A phenylalanine, the only aromatic residue at the site, sits in a loop just beyond an acidic helix of the target, an HMA domain-containing protein. Every structure and judgment of binding here comes from computation rather than experiment.

The target sequence: MANITLTVKGMSCMGCVKSVKGVLEAIKGVSKVDVDLASGKTIIEYDAPIDVSVFEKAIDEAGFEVEQ

The starting antibody Fv: VH: QVQLVESGGGVVRPGRSLRLSCAASGFTISKSSMNWVRQAPGKGLEWVAYIYRKDGEKYYRDSVKGRFTISRDDSKNTLYLQMNSLRTEDTAVYYCARGPQAGDEVLGAPGGFDVWGLGTTVTVSS VL: DIVMTQSPLSLSVTPGEPASISCRSSQSPPGKDAGRLLDWYLQKPGHSPQLLIYLIDIRFSGVPDRFSGSGSGTEYTLKISRVEAEDVGVYYCMQRWNFPRTFGQGTKLEIK

Predicted structure:
């Protein structure tokens, strides 16, 4: 079980939060996603080796960006 | 002002090639994923190709795979569609469309195709 | 490929009356919320398409609040609470949770 925290930019409403959560939860091996709208803090729990770029691409597809 | 302008369309015979260009202004093309979408006369919209902003990974609809190549030239801020072995069923207006772009909370950088060009017409006929 | 099926294909609406357009996908999206990668576009006569709604229910900048989107699973709906003359055109849904991206066949909206 692995855990990563990313900061996601561009979320302005709960619909945006739900979209980020959805695209991340669709990734095989992801078990839980917690997203905080105010800070952009996004905590991803997963149980397979997954490269950070996979999470970044999913977030990008939803129209948001991971803060570097 | 954000703008996309396509060019390079024309009338060609089957089996020939064309290269479409899409000039971007008001934004940096390499910071957005880009698409080509086409519309045959009197028909609906059909997605053709996509290039991912970060690593340039490319996706195509099956009917054009191996014949069409999407690419971009960041120094010219321009997207391209190289169309080889053209067929009559490729006849359409071709649009370039931006989406998704690098996020900007102020701009509400949407995940959809938020900027479209005016289109360029490709006619493939004998 | 995911087939997006729109209904109706054409509708004629009296100004000020509501309109509703549905879009059904041939396959369920991969997760409960992954199907949120569903957009609506309007192509006015003689114009390029324009983004109307993205992520099922988020209005693009400048889109009037008489437009609303909803849906989940395989069923999605665009509603116009009061149709105006400027709303004439062809409406398309598009899914982008899978490659290739696919549009519905379009719904032509006309004023009676």
């Amino acid at each position: 079980m692995a855990n990563i925290t990313l900061t996601v930019k561009g979320m302005s409403c709960m619909g945006c939060v739900k979209s980020v959560k959805g695209v991340l939860e669709a990734i095989k091996g992801v078990s839980k996603v917690d997203v905080d709208l105010a800070s952009g803090k996004t905590i991803i729990e997963y149980d397979a080796p997954i490269d950070v770029s996979v999470f970044e691409k999913a977030i990008d597809e939803a129209g948001f960006e991971v803060e570097q | 002002q954000v703008q996309l302008v396509e060019s390079g369309g024309g009338v060609v015979r089957p089996g020939r090639s064309l290269r479409l260009s899409c000039a971007a202004s008001g934004f940096t093309i390499s910071k957005s994923s880009m698409n080509w979408v086409r519309q045959a006369p009197g028909k609906g919209l059909e997605w053709v190709a996509y290039i991912y902003r970060k690593d340039g990974e490319k996706y195509y609809r099956d009917s054009v795979k191996g014949r069409f190549t999407i690419s971009r030239d960041d120094s010219k801020n321009t997207l391209y569609l190289q169309m080889n072995s053209l067929r009559t069923e490729d006849t359409a207006v071709y649009y370039c469309a931006r989406g998704p772009q690098a996020g900007d909370e102020v701009l509400g950088a949407p995940g959809g195709f938020d900027v479209w060009g005016l289109g360029t017409t490709v006619t493939v006929s004998s | 490929d995911i087939v997006m099926t729109q209904s109706p294909l054409s509708l004629s609406v009296t100004p000020g009356e509501p309109a509703s357009i549905s879009c059904r996908s041939s396959q369920s999206p991969p997760g409960k919320d992954a199907g949120r990668l569903l957009d609506w576009y309007l192509q006015k006569p003689g114009h390029s398409p324009q983004l109307l709604i993205y992520l099922i229910d988020i209005r693009f900048s400048g889109v009037p609040d008489r437009f609303s989107g909803s849906g989940s699973g395989t069923e999605y709906t665009l509603k116009i609470s009061r149709v105006e003359a400027e709303d004439v055109g062809v409406y398309y849904c598009m899914q982008r949770w899978n490659f290739p991206r696919t549009f519905g066949q379009g719904t032509k909206l006309e004023i009676k």

Binder residues are labelled heavy or light and numbered sequentially along each chain; all others belong to the target. Each mutant is built on and compared with the template, the best design so far.

With heavy Y52→K, in CDR-H2, predicted affinity sinks below that of the starting template. Neither design settles into a reliable pose, so contacts cannot explain why lysine fares worse than the aromatic ring.

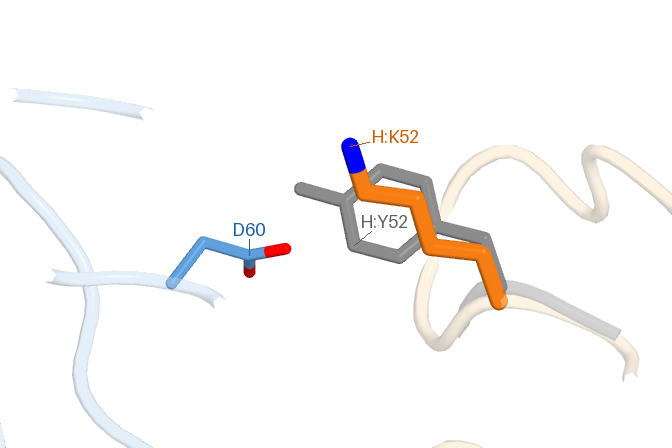
Heavy Y52→K near target D60, with the old binder laid onto the new pose, the old side chain gray, the new one orange and the target residue blue. Dashes in these pictures mark polar contacts in a single prediction; the discussion ignores those that don't recur across predictions.

For heavy G99→R, in CDR-H3, the computed call is far better. The binder now has a defined pose, in which the arginine forms salt bridges with target D60 and E61 and hydrogen-bonds to the D60 backbone. A long cation reaching adjacent carboxylates plausibly supplies an anchor that glycine cannot. This mutant becomes the template.

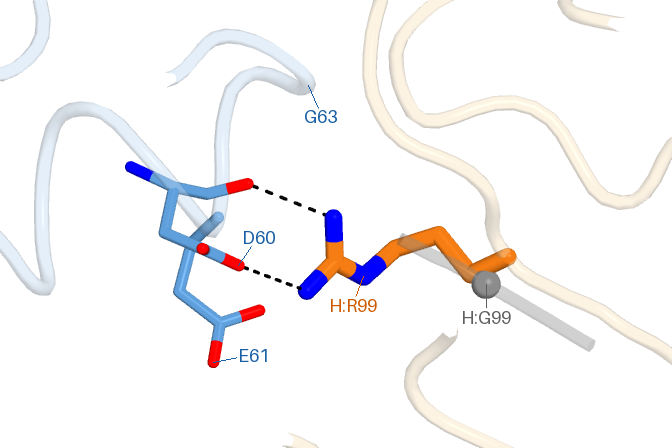
Heavy G99→R with target D60, E61 and G63.

In the heavy Y52→F mutant, the modelled interaction weakens. Both rings lie against target K57 and D60. Elsewhere, heavy Q101 gains a hydrogen bond to the target F64 backbone, while light I58 leaves target C13. The hydroxyl seems to matter, though its contacts do not show why.

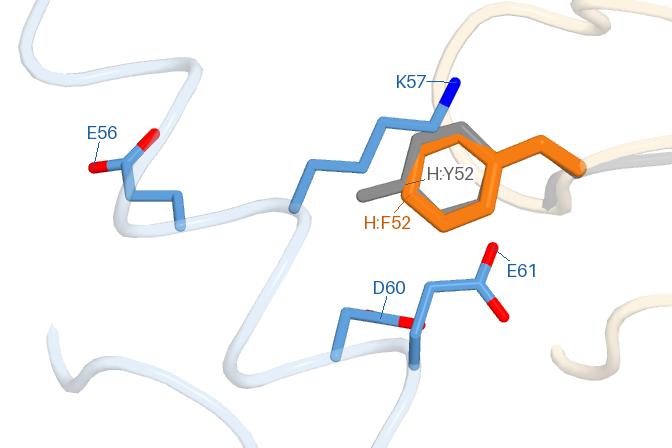
Heavy Y52→F with target E56, K57, D60 and E61.

Heavy P110→V brings a predicted loss of affinity. This CDR-H3 proline rests on target G63 and F64, whereas valine only grazes G63, and heavy Q101 loses its own packing there. The rigid ring probably fits the binder's loop to the target's, and it stays.

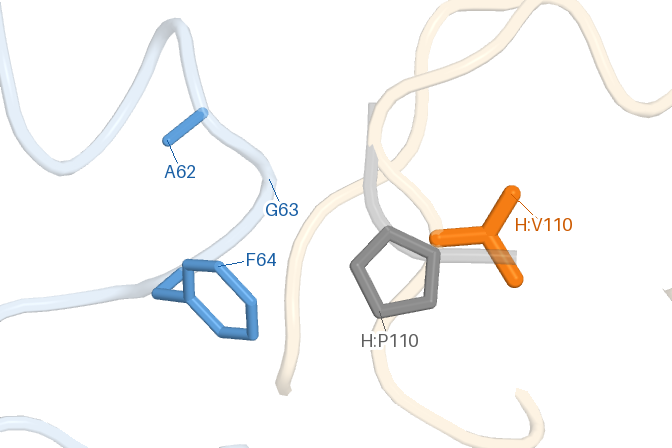
Heavy P110→V with target A62, G63 and F64.

Heavy Q101→F together with light I56→L is a predicted improvement. The CDR-H3 glutamine hydrogen-bonds to target D60 and packs against D60 and G63; phenylalanine instead covers G63 and E65. Light position 56, in CDR-L2, has no lasting contact either way, and light R36 loses its packing against target S19. A flat ring may suit the exposed backbone at a glycine, but neither replacement can be credited alone. Both enter the template.

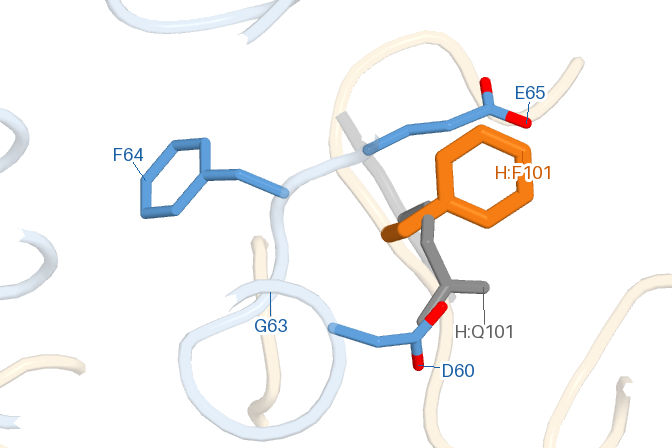
Heavy Q101→F with target D60, G63, F64 and E65.

Relative to that template, light G31→S is expected to make a better binder. Where the CDR-L1 glycine holds no stable contact, serine hydrogen-bonds to the target G22 backbone and lies against E25 and A26. A small polar group appears well suited to reaching the main chain of this helix. The serine is carried forward.

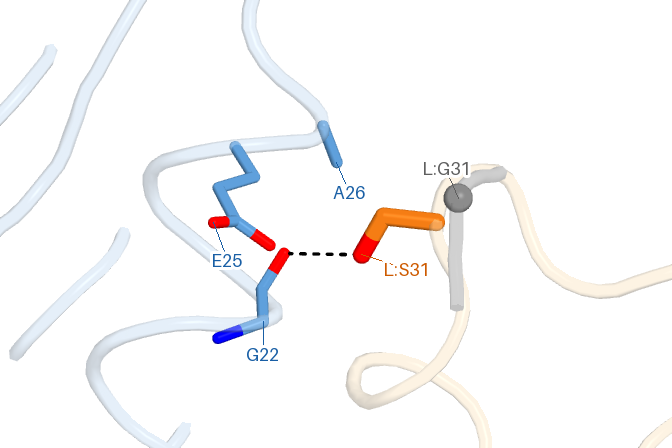
Light G31→S with target G22, E25 and A26.

With heavy Y59→F and heavy G111→R, predicted affinity falls far below the template's. The first removes a CDR-H2 hydrogen bond to target K57. The second exchanges a CDR-H3 glycine that skims target E61, A62 and G63 for an arginine with no steady partner. Heavy R99 also trades its salt bridge with target E61 for simple packing. Either replacement could be responsible, and neither is kept.

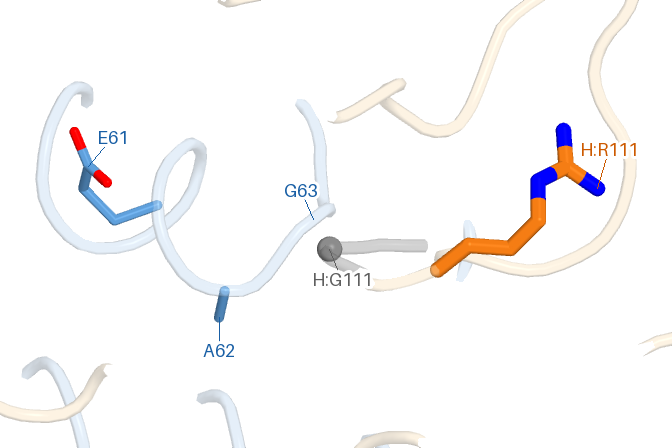
Heavy G111→R with target E61, A62 and G63.

For heavy G111→P alone, the computed call is far worse. Proline loses the glycine's faint contacts and the pose moves. Heavy Y59 gains packing against target K57, but heavy Y52 loses it, and the salt bridges from heavy E57 to target K57 and heavy R99 to target E61 break. The loop probably needs glycine's small size or backbone freedom here.

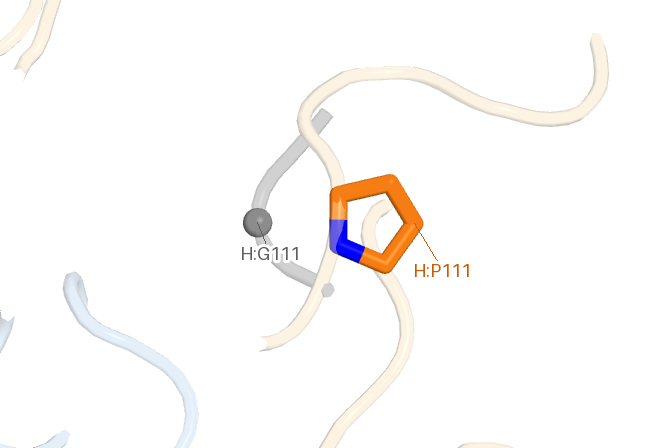
Heavy G111→P, with the old binder laid onto the new pose.

Light P30→M, in CDR-L1, leaves predicted affinity about level. Both side chains rest on target A26, and heavy Y59 picks up packing against target K57. Either nonpolar group seems adequate for the small alanine surface, and the template keeps proline.

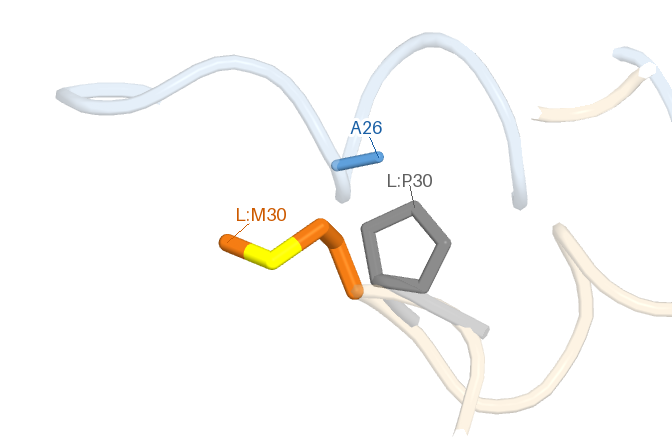
Light P30→M with target A26.

Light D33→K, in the same loop, is a large predicted impairment. Aspartate lies against target K18 and close to the like-charged E25. Lysine removes that acidic pairing but still lies against K18, and heavy F101 loses its packing on target G63. The likely lesson is that the positive neighbour matters more here than the negative one.

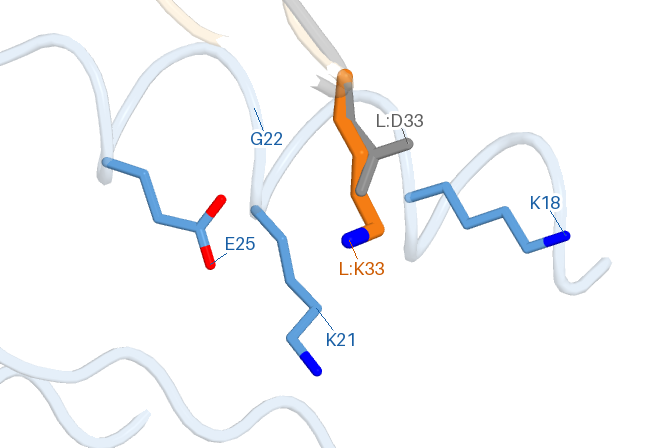
Light D33→K with target K18, K21, G22 and E25.

Compared with the template, heavy Y52→A is expected to make a poorer binder. Alanine gives up the ring's packing against target K57 and D60 and merely brushes E61. Heavy R99 gains packing against target E61, but light L37 comes away from target A62. A methyl group is apparently too short to replace tyrosine.

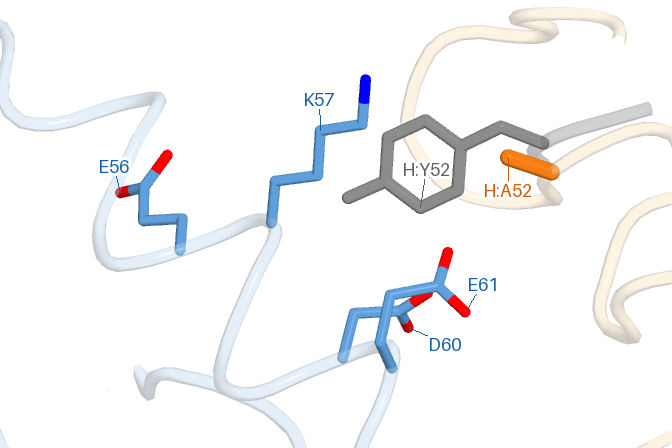
Heavy Y52→A with target E56, K57, D60 and E61.

In the mutant combining heavy R99→K and heavy F101→Q, the modelled interaction is roughly preserved. Lysine keeps the salt bridge and backbone hydrogen bond to target D60, but only packs against E61. Glutamine keeps target G63, leaves E65, and hydrogen-bonds to the D60 side chain and the D60 and F64 backbones. These bonds may offset the lost salt bridge. The template is unchanged.

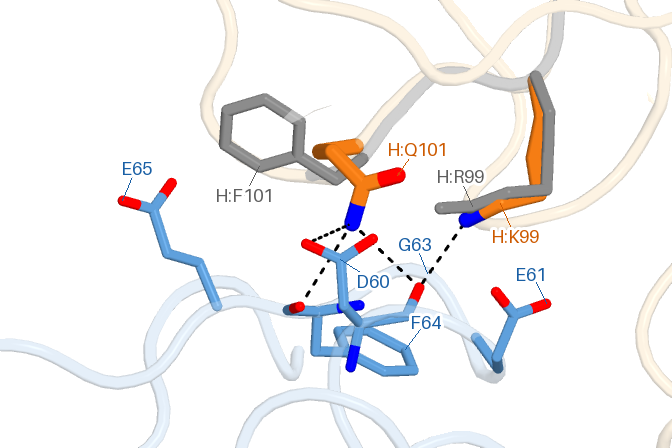
Heavy F101→Q and heavy R99→K with target D60, E61, G63, F64 and E65.

With heavy P100→G, predicted affinity rises above the template's. Either residue only grazes target G63, and the gains lie further along CDR-H3. Heavy A102 forms a main-chain hydrogen bond with the target E65 backbone, and heavy D104 packs against target K9 and forms a salt bridge with it. Glycine presumably frees the loop to reach them, and it joins the template.

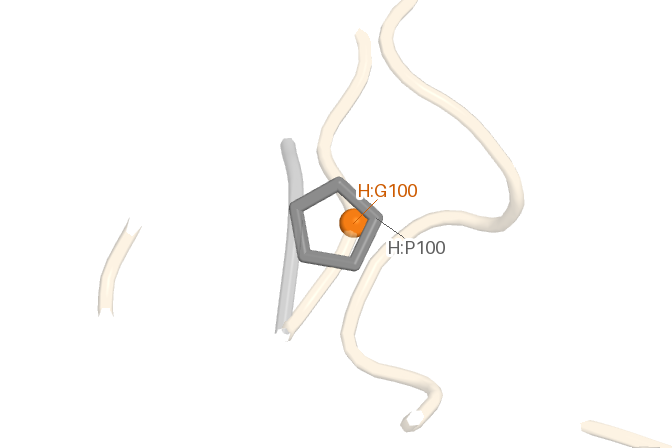
Heavy P100→G in close-up.

For heavy D104→N with light L55→Y, the computed call is far worse. Asparagine loses the aspartate's hold on target K9 and its backbone hydrogen bond with E65, along with the like-charge pairing there. The CDR-L2 tyrosine keeps leucine's packing against target S19 and F64 and adds a hydrogen bond to the A62 backbone. Despite some new contacts elsewhere, heavy A102 and light S31 lose their bonds to the target E65 and G22 backbones, respectively. Lost charge, added bulk or both may unsettle the interface.

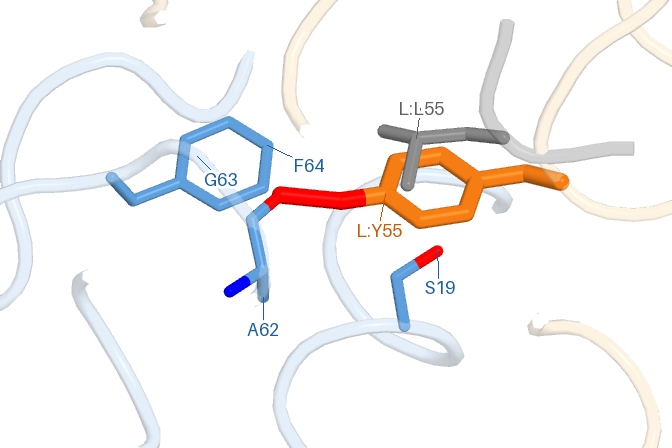
Light L55→Y with target S19, A62, G63 and F64.

In the mutant pairing light S31→M with light F99→H, the modelled interaction is weakened. Methionine still meets target E25 and A26 but lacks serine's hydrogen bond to G22. In CDR-L3, histidine scarcely reaches target E61, which phenylalanine packs against. Either loss could explain the result, even though light D33 is no longer close to target E25.

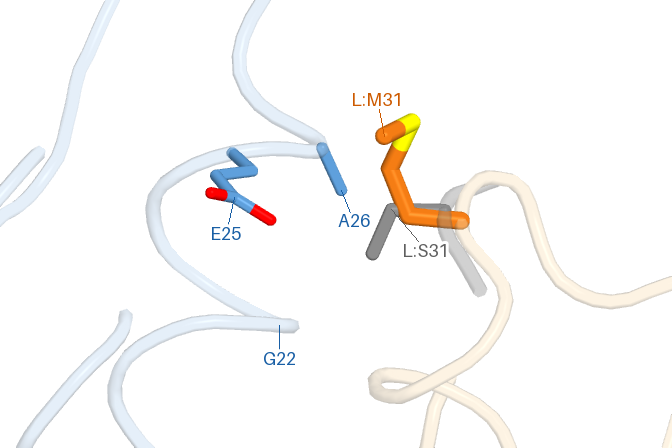
Light S31→M with target G22, E25 and A26.

Heavy Y59→W gives approximate parity in predicted affinity. Tryptophan loses the tyrosine's hydrogen bond and packing with target K57, but heavy D55 gains a salt bridge to that lysine, which may compensate. The tyrosine stays.

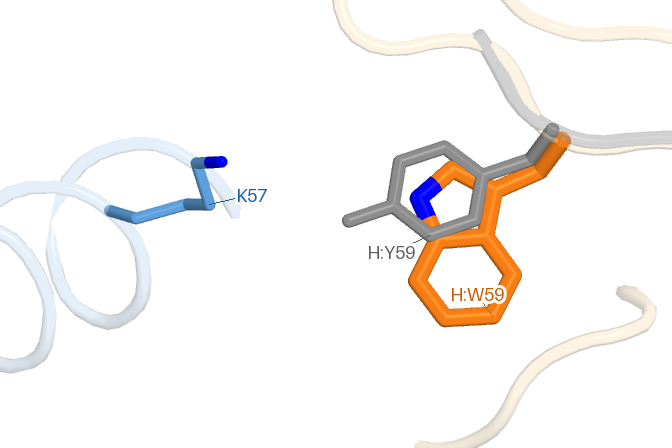
Heavy Y59→W with target K57.

The best design of the series carries heavy G99→R, P100→G and Q101→F with light G31→S and I56→L. Its interface is confidently modelled, and its predicted binding is far better than that of the starting design.

Its sequence: VH: QVQLVESGGGVVRPGRSLRLSCAASGFTISKSSMNWVRQAPGKGLEWVAYIYRKDGEKYYRDSVKGRFTISRDDSKNTLYLQMNSLRTEDTAVYYCARRGFAGDEVLGAPGGFDVWGLGTTVTVSS VL: DIVMTQSPLSLSVTPGEPASISCRSSQSPPSKDAGRLLDWYLQKPGHSPQLLIYLLDIRFSGVPDRFSGSGSGTEYTLKISRVEAEDVGVYYCMQRWNFPRTFGQGTKLEIK

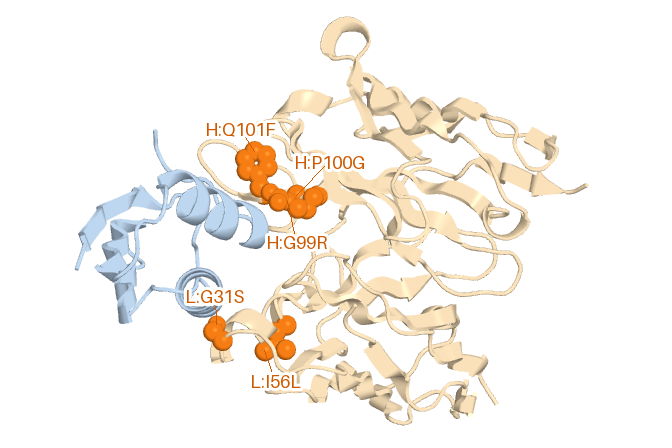
The whole final complex, with the target pale blue, the binder pale orange and the side chains that differ from the start as orange spheres.

The predictions favor, above all, a long cation at heavy 99 facing target D60 and E61. Arginine gives the large gain, while lysine holds level when paired with glutamine at heavy 101. Heavy R53 and light R101 add salt bridges to the same acidic pair. Beside them, tyrosine at heavy 52 outranks lysine, phenylalanine and alanine.

Along the target loop from G63 to E65, the predictions favor a CDR-H3 with glycine at heavy 100 and 111 and proline at heavy 110. Phenylalanine at heavy 101, aspartate at heavy 104 facing target K9, and leucine at light 55 against target F64 are supported only by paired replacements. On the helix bearing target K18 and G22, the preference is for a small hydrogen-bond donor at light 31 and an acid at light 33. Light 30 tolerates methionine, and heavy 59 tryptophan.

The largest predicted losses mark what to avoid: proline at heavy 111, lysine at light 33, heavy Y59→F combined with heavy G111→R, and heavy D104→N combined with light L55→Y.